# Side-chain replacements in a nanobody designed against a PadR family regulator

The target is a PadR family transcriptional regulator from an Acidobacteriota bacterium.

Target sequence: MGIRIRLSHPTLAILDALLAHPAQWHHGYAISLQTSIPSGTLYPILMRLDKRGWLETRWENSVPQGRPRRHLYRLTGAGREWAREELRAAQQREFWKPAASQA

Starting nanobody, numbered sequentially along the chain: QVQLVESGGGSVQAGGSLRLSCAASGNTLSNYNLGWFRQAPGKEREGVAALLPKLGATYYADSVKGRFTVSLDNAKNTVYLQMNSLKPEDTALYYCAAKEPVNYLNRNGKPGKNYWGQGTQVTVSA

Backbone model:
Amino acid sequence: MGIRIRLSHPTLAILDALLAHPAQWHHGYAISLQTSIPSGTLYPILMRLDKRGWLETRWENSVPQGRPRRHLYRLTGAGREWAREELRAAQQREFWKPAASQA
Amino acid sequence: QVQLVESGGGSVQAGGSLRLSCAASGNTLSNYNLGWFRQAPGKEREGVAALLPKLGATYYADSVKGRFTVSLDNAKNTVYLQMNSLKPEDTALYYCAAKEPVNYLNRNGKPGKNYWGQGTQVTVSA
């Protein structure tokens, strides 16, 4: 195993959002709202996760006439396992840090 | 607020075992990242073991891997440290800690609050 590369805070937030409801399909804009990550940052991250096999995508089934169909996103089975490990590593790093008492 | 009280410390010869307990009141421990730290005289406090109940993970310092086991009893709201094959180098004041997990969705990114017990002494004689 090589040196572990830390995920960015926006990526970790996306993983938290998707793992909260792992069986559910999510619109990109809903992920953006939940995480407060703007689309210019969000969609490149989603595209990278999809390329690595961590996400699956599909089109909306039914949309009101005149609206474009939008992509829906969900972690794959492998993606869920991977995301849990990344969140565990991030939480473990934070746990070991000494912290001052809160005022 | 959560209050933590450690117990189970004592003196033991090298090779022996002890089980530390950390009972909690005021809040449910499964909502926190949990663990044990220790401080030997004249040394800085160091992490020993961590348990992340929401994520189902445990972690150990290299110096205690294979000898110490951390666990949580939800019914008793108590976290344990089983210490086997004790060495004189394990001599220290042992502290229980409960730390709020980082919430990546909640935007301010503030560190979670940390709660500590009073400590319980472990002394291992050669």
């Amino acid at each position: 195993m090589g040196i572990r590369i830390r995920l960015s805070h926006p990526t970790l937030a996306i993983l938290d959002a998707l793992l909260a409801h792992p069986a559910q399909w999510h619109h990109g804009y809903a992920i953006s709202l939940q995480t407060s990550i703007p689309s210019g940052t969000l969609y490149p991250i989603l595209m990278r996760l999809d390329k690595r096999g961590w996400l699956e995508t599909r089109w909306e089934n039914s949309v009101p006439q005149g609206r474009p169909r939008r992509h829906l996103y969900r972690l794959t089975g492998a993606g869920r396992e991977w995301a849990r490990e990344e969140l565990r590593a991030a939480q473990q790093r934070e746990f070991w840090k000494p912290a001052a008492s809160q005022a | 607020q959560v209050q933590l009280v450690e117990s189970g410390g004592g003196s033991v010869q090298a090779g022996g075992s002890l089980r530390l307990s950390c009972a909690a009141s005021g809040n449910t421990l499964s909502n926190y990242n949990l663990g044990w730290f220790r401080q030997a005289p004249g040394k800085e406090r160091e992490g020993v073991a961590a348990l992340l109940p929401k994520l189902g993970a445990t972690y150990y310092a290299d110096s205690v891997k294979g000898r110490f086991t951390v666990s949580l009893d939800n019914a008793k709201n108590t976290v344990y440290l089983q210490m086997n094959s004790l060495k004189p180098e394990d001599t220290a004041l042992y502290y229980c800690a409960a730390k709020e997990p980082v919430n990546y969705l909640n935007r301010n990114g503030k560190p979670g609050k940390n709660y500590w017990g009073q400590g319980t002494q472990v002394t291992v004689s050669a």

Every structure here is computed, and every statement about binding rests on a predicted score for the interface, not on a measurement.

1. L34I+L52H ranks lower than the starting design, which remains the reference. In that design, CDR1 residue Leu34 only grazes target Phe95, while Leu52 in CDR2 packs against target Gln91 and Gln92. The variant cannot be placed reliably on the target. A polar ring may fit poorly where leucine lies, but either replacement could be responsible.

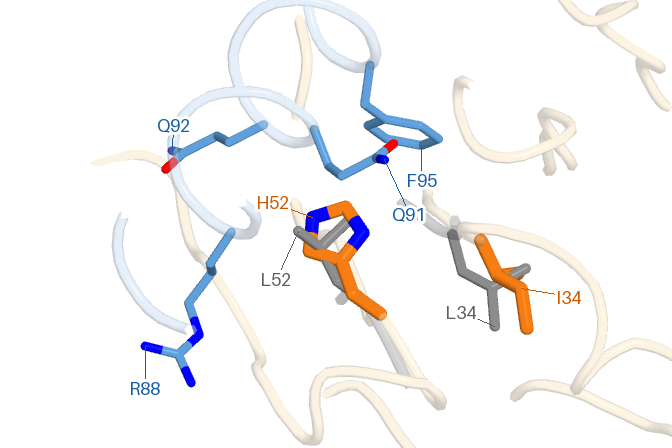
L34I+L52H near target Arg88, Gln91, Gln92 and Phe95, with old side chains gray, new ones orange and target residues blue. Dashes in these pictures mark polar contacts in a single prediction; the discussion ignores those that don't recur across predictions.

2. R107A+N114H, both in CDR3, is predicted to bind better and becomes the reference. Arg107 brushes target His9 and Ser36, and alanine there makes no lasting contact. Asn114 hardly reaches the target, whereas His114 packs on target Phe95 and hydrogen-bonds to its backbone. Binder Ala97 also meets Phe95, and binder Lys99 shifts its hydrogen bonding from the backbone of target Phe95 and Lys97 to that of Glu94. Histidine, offering both a flat ring and polar nitrogens, plausibly helps, though its effect is not isolated.

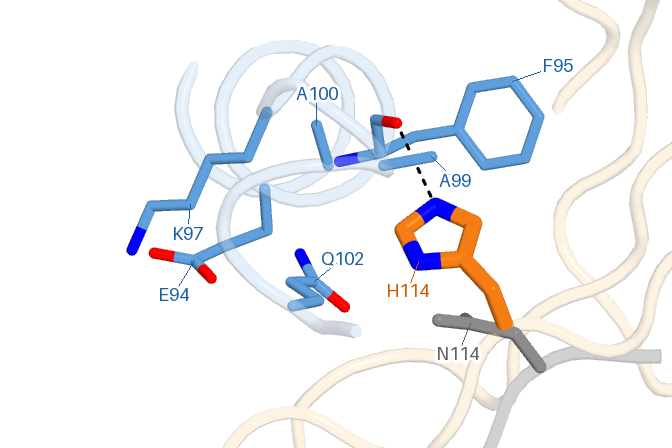
N114H beside target Glu94, Phe95 and Lys97.

3. Y59R is inferior by the score and is dropped. Tyr59 in CDR2 rests on target Gln92; arginine lies against target Trp96 instead, and binder His114 loses its hydrogen bond to Phe95. A flexible, charged chain seems a poor substitute for the ring.

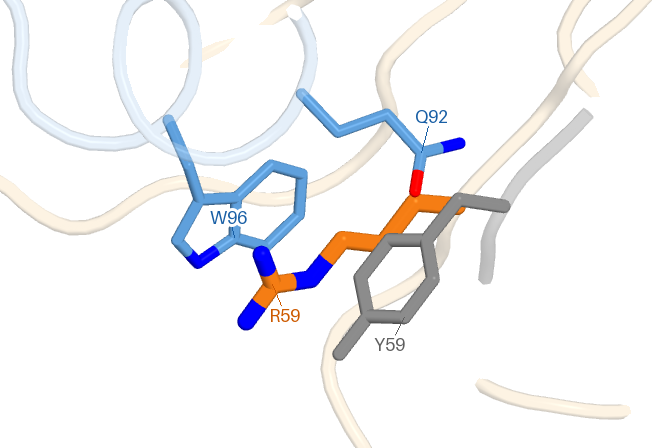
Y59R with target Gln92 and Trp96.

4. N33R ranks far lower, so the reference stands. Asn33 in CDR1 hydrogen-bonds to target Gln91 and packs on Phe95, a turn further along the same helix. With arginine, no dependable complex emerges. The site probably suits a short amide and has too little room for a long cation.

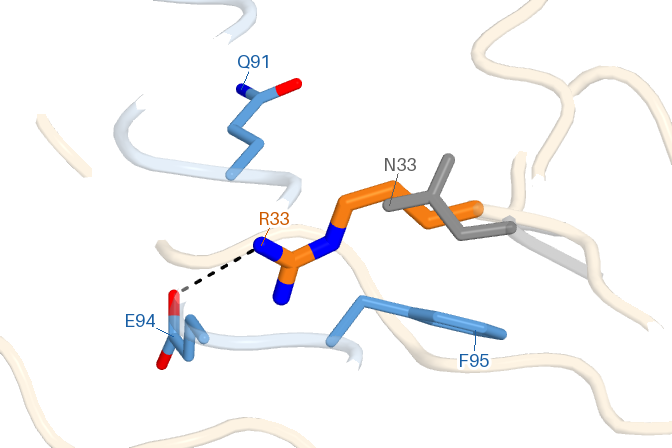
N33R with target Gln91, Glu94 and Phe95.

5. G35V+L105Y is computed to be strongly unfavorable and is discarded. Gly35 in CDR1 lies just within reach of target Phe95, and Leu105 in CDR3 packs on Asp16 and Ala17, in a helix near the target's N-terminus. The variant's binding mode is uncertain. Both replacements add bulk, so crowding at either site is possible.

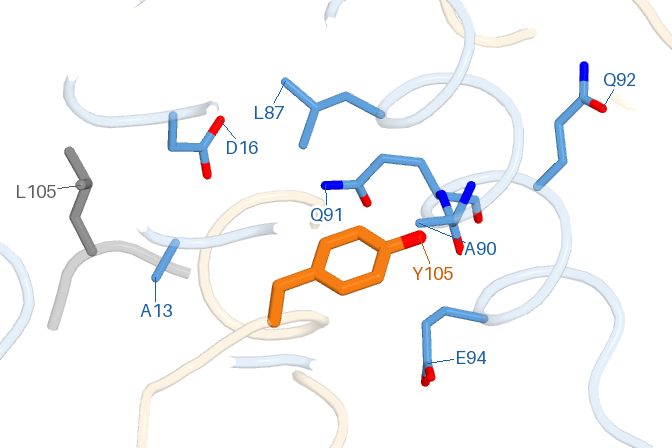
L105Y, laid onto the earlier design's pose, near target Ala13, Asp16 and Leu87.

6. Y104F is predicted to bind much worse and is not kept. Tyr104 in CDR3 spans two target helices, packing on His9, Leu12, Ala13 and Asp16 in one and Leu87 in the other. Phenylalanine lacks only the hydroxyl, yet leaves no trustworthy pose. The ring contacts alone do not explain so large an effect.

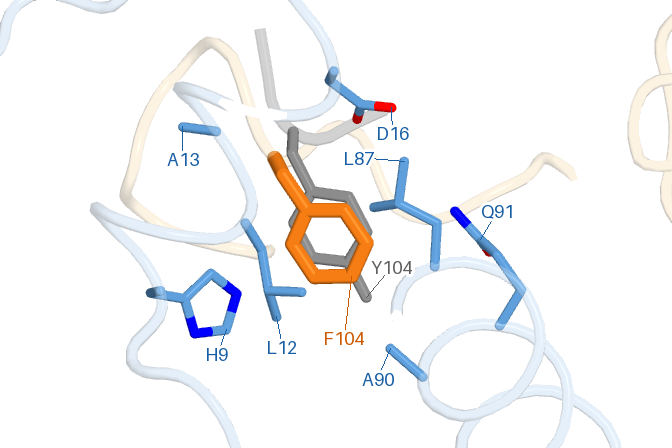
Y104F among target His9, Leu12, Ala13, Asp16 and Leu87.

7. P101E+L105V, both in CDR3, ranks lower and leaves the reference unchanged. Glu101 packs on target Gln91, which proline only skims, and binder Lys99 gains packing on Glu94. However, Val105 keeps target Asp16 without Ala17, binder Tyr104 stops packing on Asp16, and the His114 hydrogen bond disappears. Removing a rigid proline or introducing a β-branched side chain may unsettle the loop.

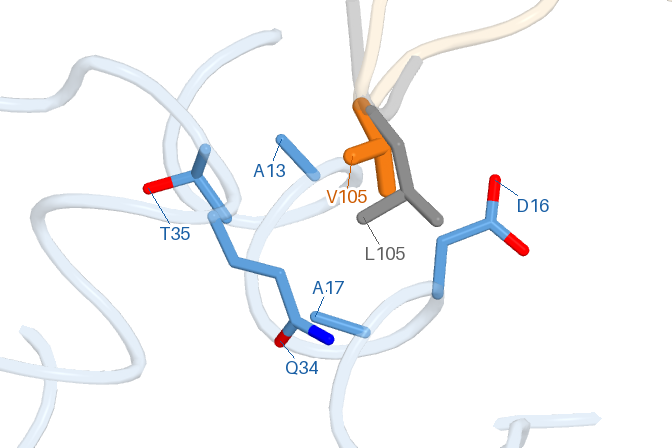
L105V with target Ala13, Asp16 and Ala17.

8. G56D is superior by the score and joins the reference. Gly56 in CDR2 has no steady partner, while aspartate comes lightly into contact with target Arg84 and Arg88. Binder Leu52 gives up its packing on Gln92. No salt bridge appears, so the likely benefit is a looser attraction between the carboxylate and this positive patch.

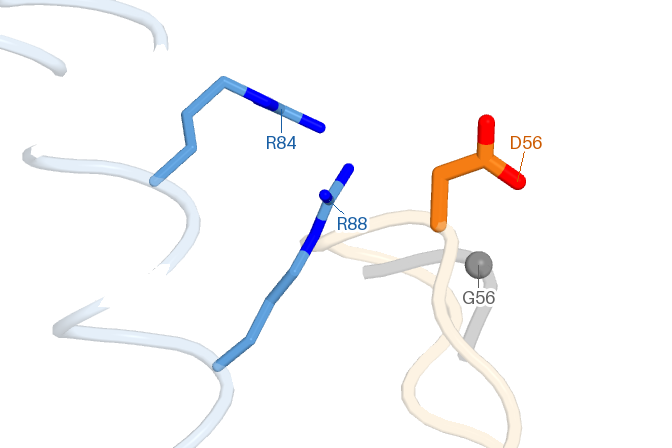
G56D near target Arg84 and Arg88.

9. L55E+Y59T is predicted to bind worse and is set aside. Leu55 in CDR2 packs on target Leu87, Arg88 and Gln91, and its backbone hydrogen-bonds to Arg84 and Arg88. Glutamate retains only the packing on Arg88. Thr59 hydrogen-bonds to target Gln92 and meets Trp96, while framework Phe37 loses Trp96. Despite the nearby arginines, position 55 may need hydrophobic surface more than charge, although the loss of Tyr59 could also account for the result.

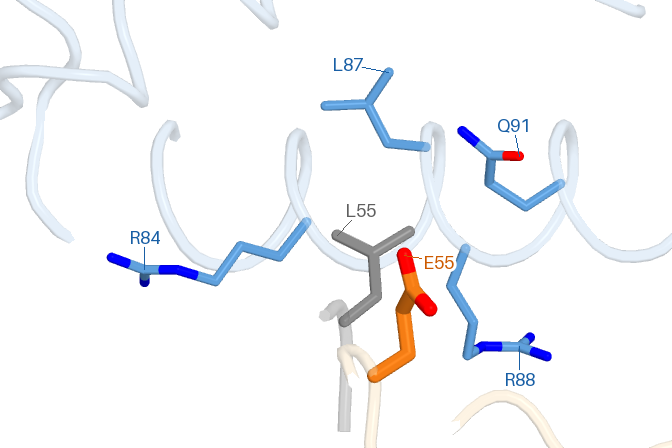
L55E with target Arg84, Leu87, Arg88 and Gln91.

10. D56R+A57N ranks far below the reference and is rejected. Asp56 sits near target Arg84 and Arg88, and its neighbor Ala57 packs on Arg88. The variant has no convincing placement. Repulsion between arginines is a reasonable inference, but the larger residue at 57 may contribute.

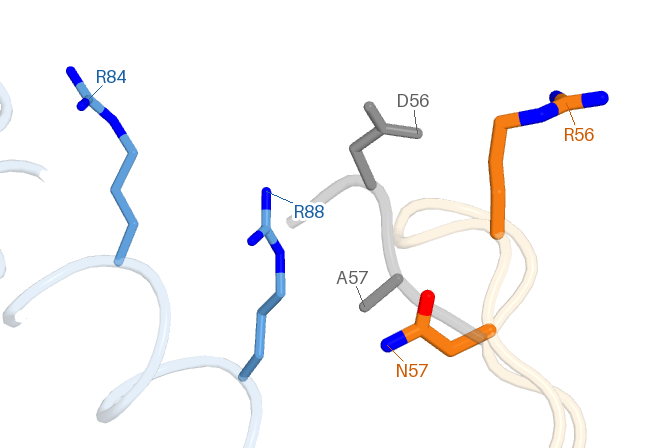
D56R+A57N near target Arg84 and Arg88.

11. Y59R+Y104N is computed to be unfavorable, and the reference holds. Arg59 packs on both target Gln92 and Trp96. Asn104, however, keeps neither the tyrosine's broad packing nor its backbone hydrogen bonds to target His9 and Asp16. The binder shifts, breaking hydrogen bonds from its Leu55, Lys99 and Val102 to the target. Asparagine is probably too small to span the helices, though Y59R also ranks lower alone in variant 3.

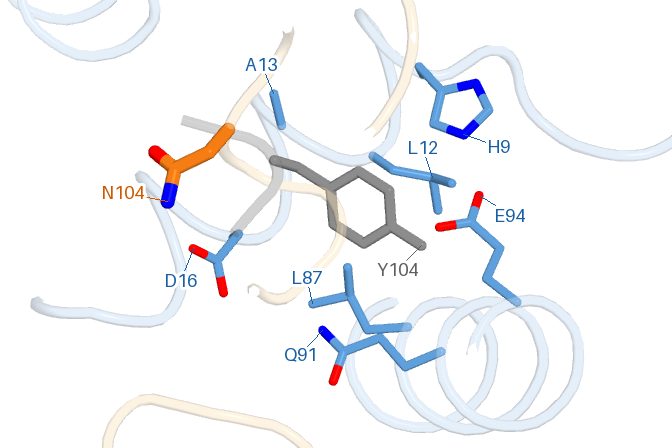
Y104N with target His9, Leu12, Ala13, Asp16 and Leu87.

12. Y104P is inferior by the score and goes no further. Proline, which has neither an aromatic ring nor a backbone NH, makes no stable target contact. Binder Val102 loses its hydrogen bond to Gln91, Leu105 its packing on Asp16, and Asn33 its packing on Phe95. Tyrosine thus appears to steady the surrounding interface. Why proline and asparagine cost less than phenylalanine is not evident from the contacts.

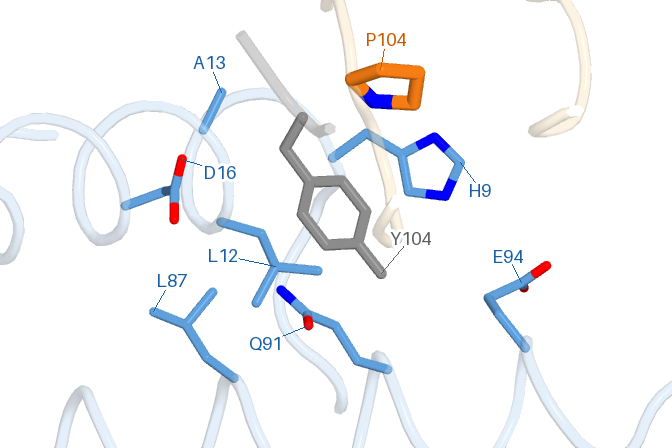
Y104P with target His9, Leu12, Ala13, Asp16 and Leu87.

13. Y59L is predicted to bind far worse and is abandoned. The tyrosine's packing on target Gln92 gives way to a complex that cannot be modelled with confidence. Hydrophobicity alone seems insufficient here; the flat ring or its hydroxyl may matter.

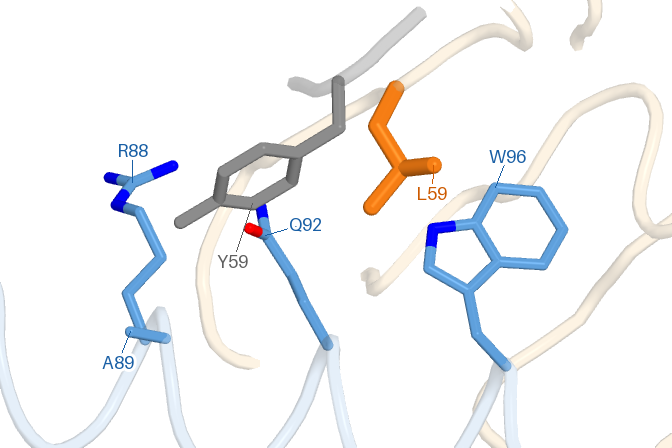
Y59L near target Gln92 and Trp96.

14. Y59R, now on the reference carrying Asp56, ranks lower and is again dropped. Arginine once more trades target Gln92 for Trp96. Binder Leu52 moves from Arg88 to Gln91 and Gln92, and Phe37 gains target Pro98. These new contacts apparently do not make up for the tyrosine.

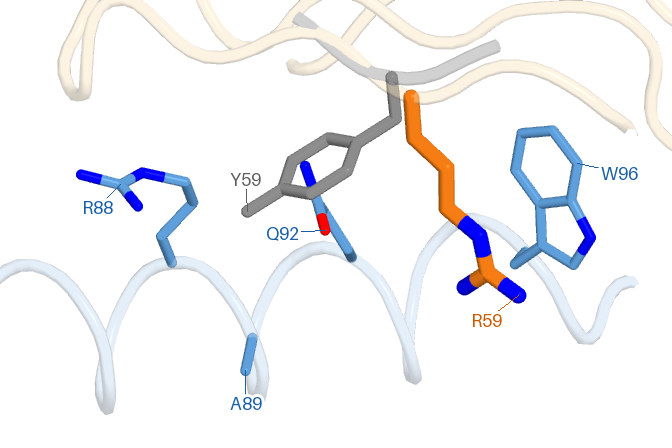
Y59R with target Arg88, Gln92 and Trp96.

15. A57D+Y59D is computed to be unfavorable and is not carried forward. Asp57 keeps alanine's packing on target Arg88, adding a salt bridge to it and a hydrogen bond to Gln92. Asp59 leaves Gln92 for Trp96, and binder Leu55 and His114 lose hydrogen bonds to Arg88 and Phe95, respectively. Since Tyr59 is also removed, the salt bridge's own value remains unknown.

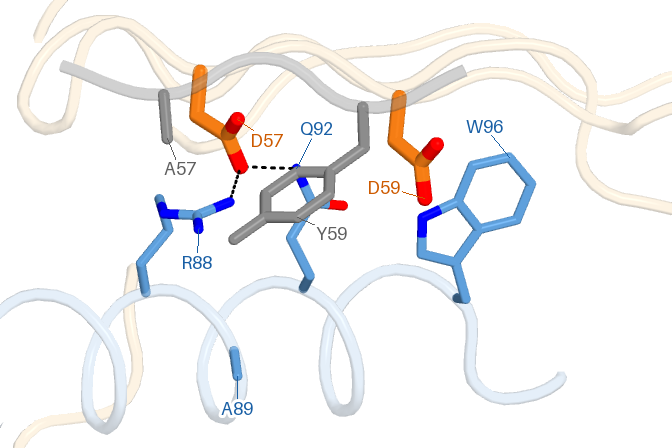
A57D+Y59D with target Arg88, Gln92 and Trp96.

16. D56G+L105P is markedly inferior by the score, so the reference stays. Glycine gives back the charge gained in variant 8 and only grazes target Arg88. Leu105 here packs on target Ala13, Asp16, Ala17 and Thr35, of which proline keeps just Asp16. Binder Tyr104 loses its packing on Asp16, and His114 lets go of Phe95. Proline's backbone restriction may compound the loss of the aspartate.

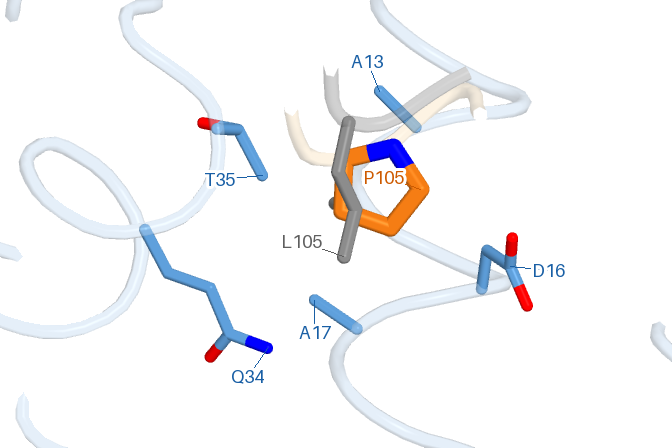
L105P with target Ala13, Asp16, Ala17 and Thr35.

17. G35W+N103A ranks much lower and is discarded. Binder Gly35 and CDR3 residue Asn103 make only glancing contact with target Phe95 and Asp16, respectively. The variant finds no reliable pose. As in variant 5, a side chain at 35 may crowd the space by Phe95, but neither variant tests this alone.

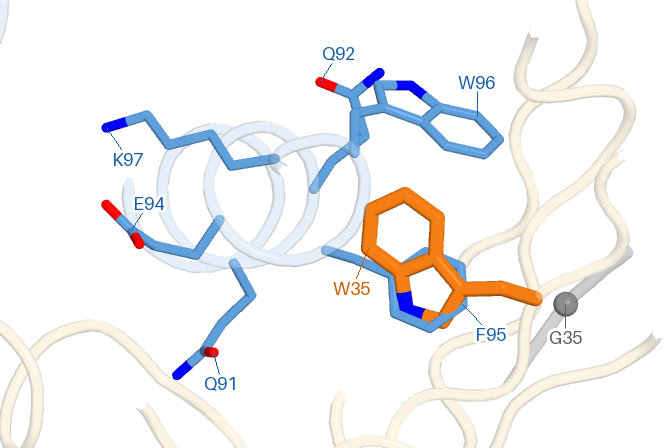
G35W, laid onto the earlier design's pose, near target Gln91, Phe95 and Trp96.

18. N103D+L105A is predicted to bind better and becomes the reference. Ala105 gives up target Ala13 and Thr35, but still packs on Asp16 and Ala17 and adds a backbone hydrogen bond to Asp16. Binder Tyr104 extends its packing to target Ala90. Asp103 brings a like charge close to Asp16, which does not explain a gain. The small alanine may let the loop settle closer, though credit belongs to the pair.

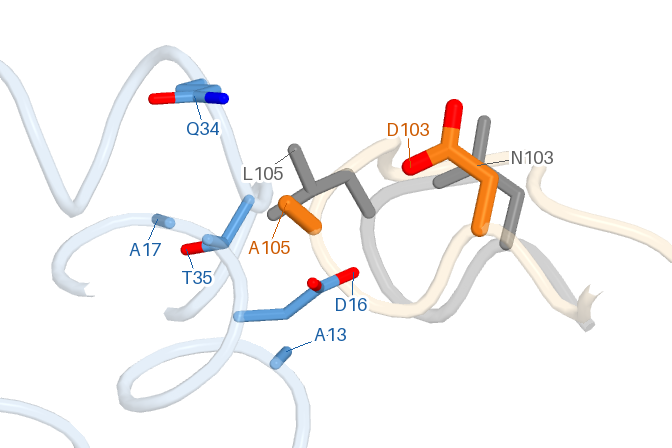
N103D+L105A with target Ala13, Asp16, Ala17 and Thr35.

Variant 18 is the best design overall, carrying G56D+N103D+L105A+R107A+N114H. It ranks far higher than the start, and its predicted interface is moderately confident.

Final sequence: QVQLVESGGGSVQAGGSLRLSCAASGNTLSNYNLGWFRQAPGKEREGVAALLPKLDATYYADSVKGRFTVSLDNAKNTVYLQMNSLKPEDTALYYCAAKEPVDYANANGKPGKHYWGQGTQVTVSA

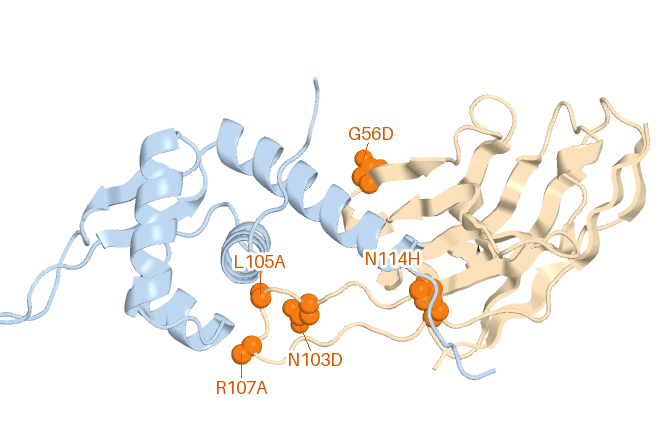
The whole final complex, with the target pale blue, the binder pale orange and the side chains that differ from the start as orange spheres.

The predictions favor a binder that follows the target helix from Arg84 to Trp96 while CDR3 reaches across to the helix bearing Asp16. Around target Phe95 and Trp96, they favor nonpolar packing from binder Phe37 and Ala50, with Asn33 and His114 combining packing and hydrogen bonding. Binder Lys99 pairs with target Glu94, and the Val102 backbone bonds to Gln91. Near target Arg84 and Arg88, the preferred arrangement is hydrophobic Leu52 and Leu55, small Ala57 and an acidic residue at 56. Tyrosine is favored over every alternative tried at binder position 59, against Gln92, and at 104, between the helices. A small alanine at 105 fits against Asp16 and Ala17, at least alongside Asp103.

The predictions argue against replacing either tyrosine or putting arginine at binder position 33. On the weaker evidence of paired replacements, they also discourage bulk at 35, positive charge at 56, glutamate at 55, and tyrosine, valine or proline at 105.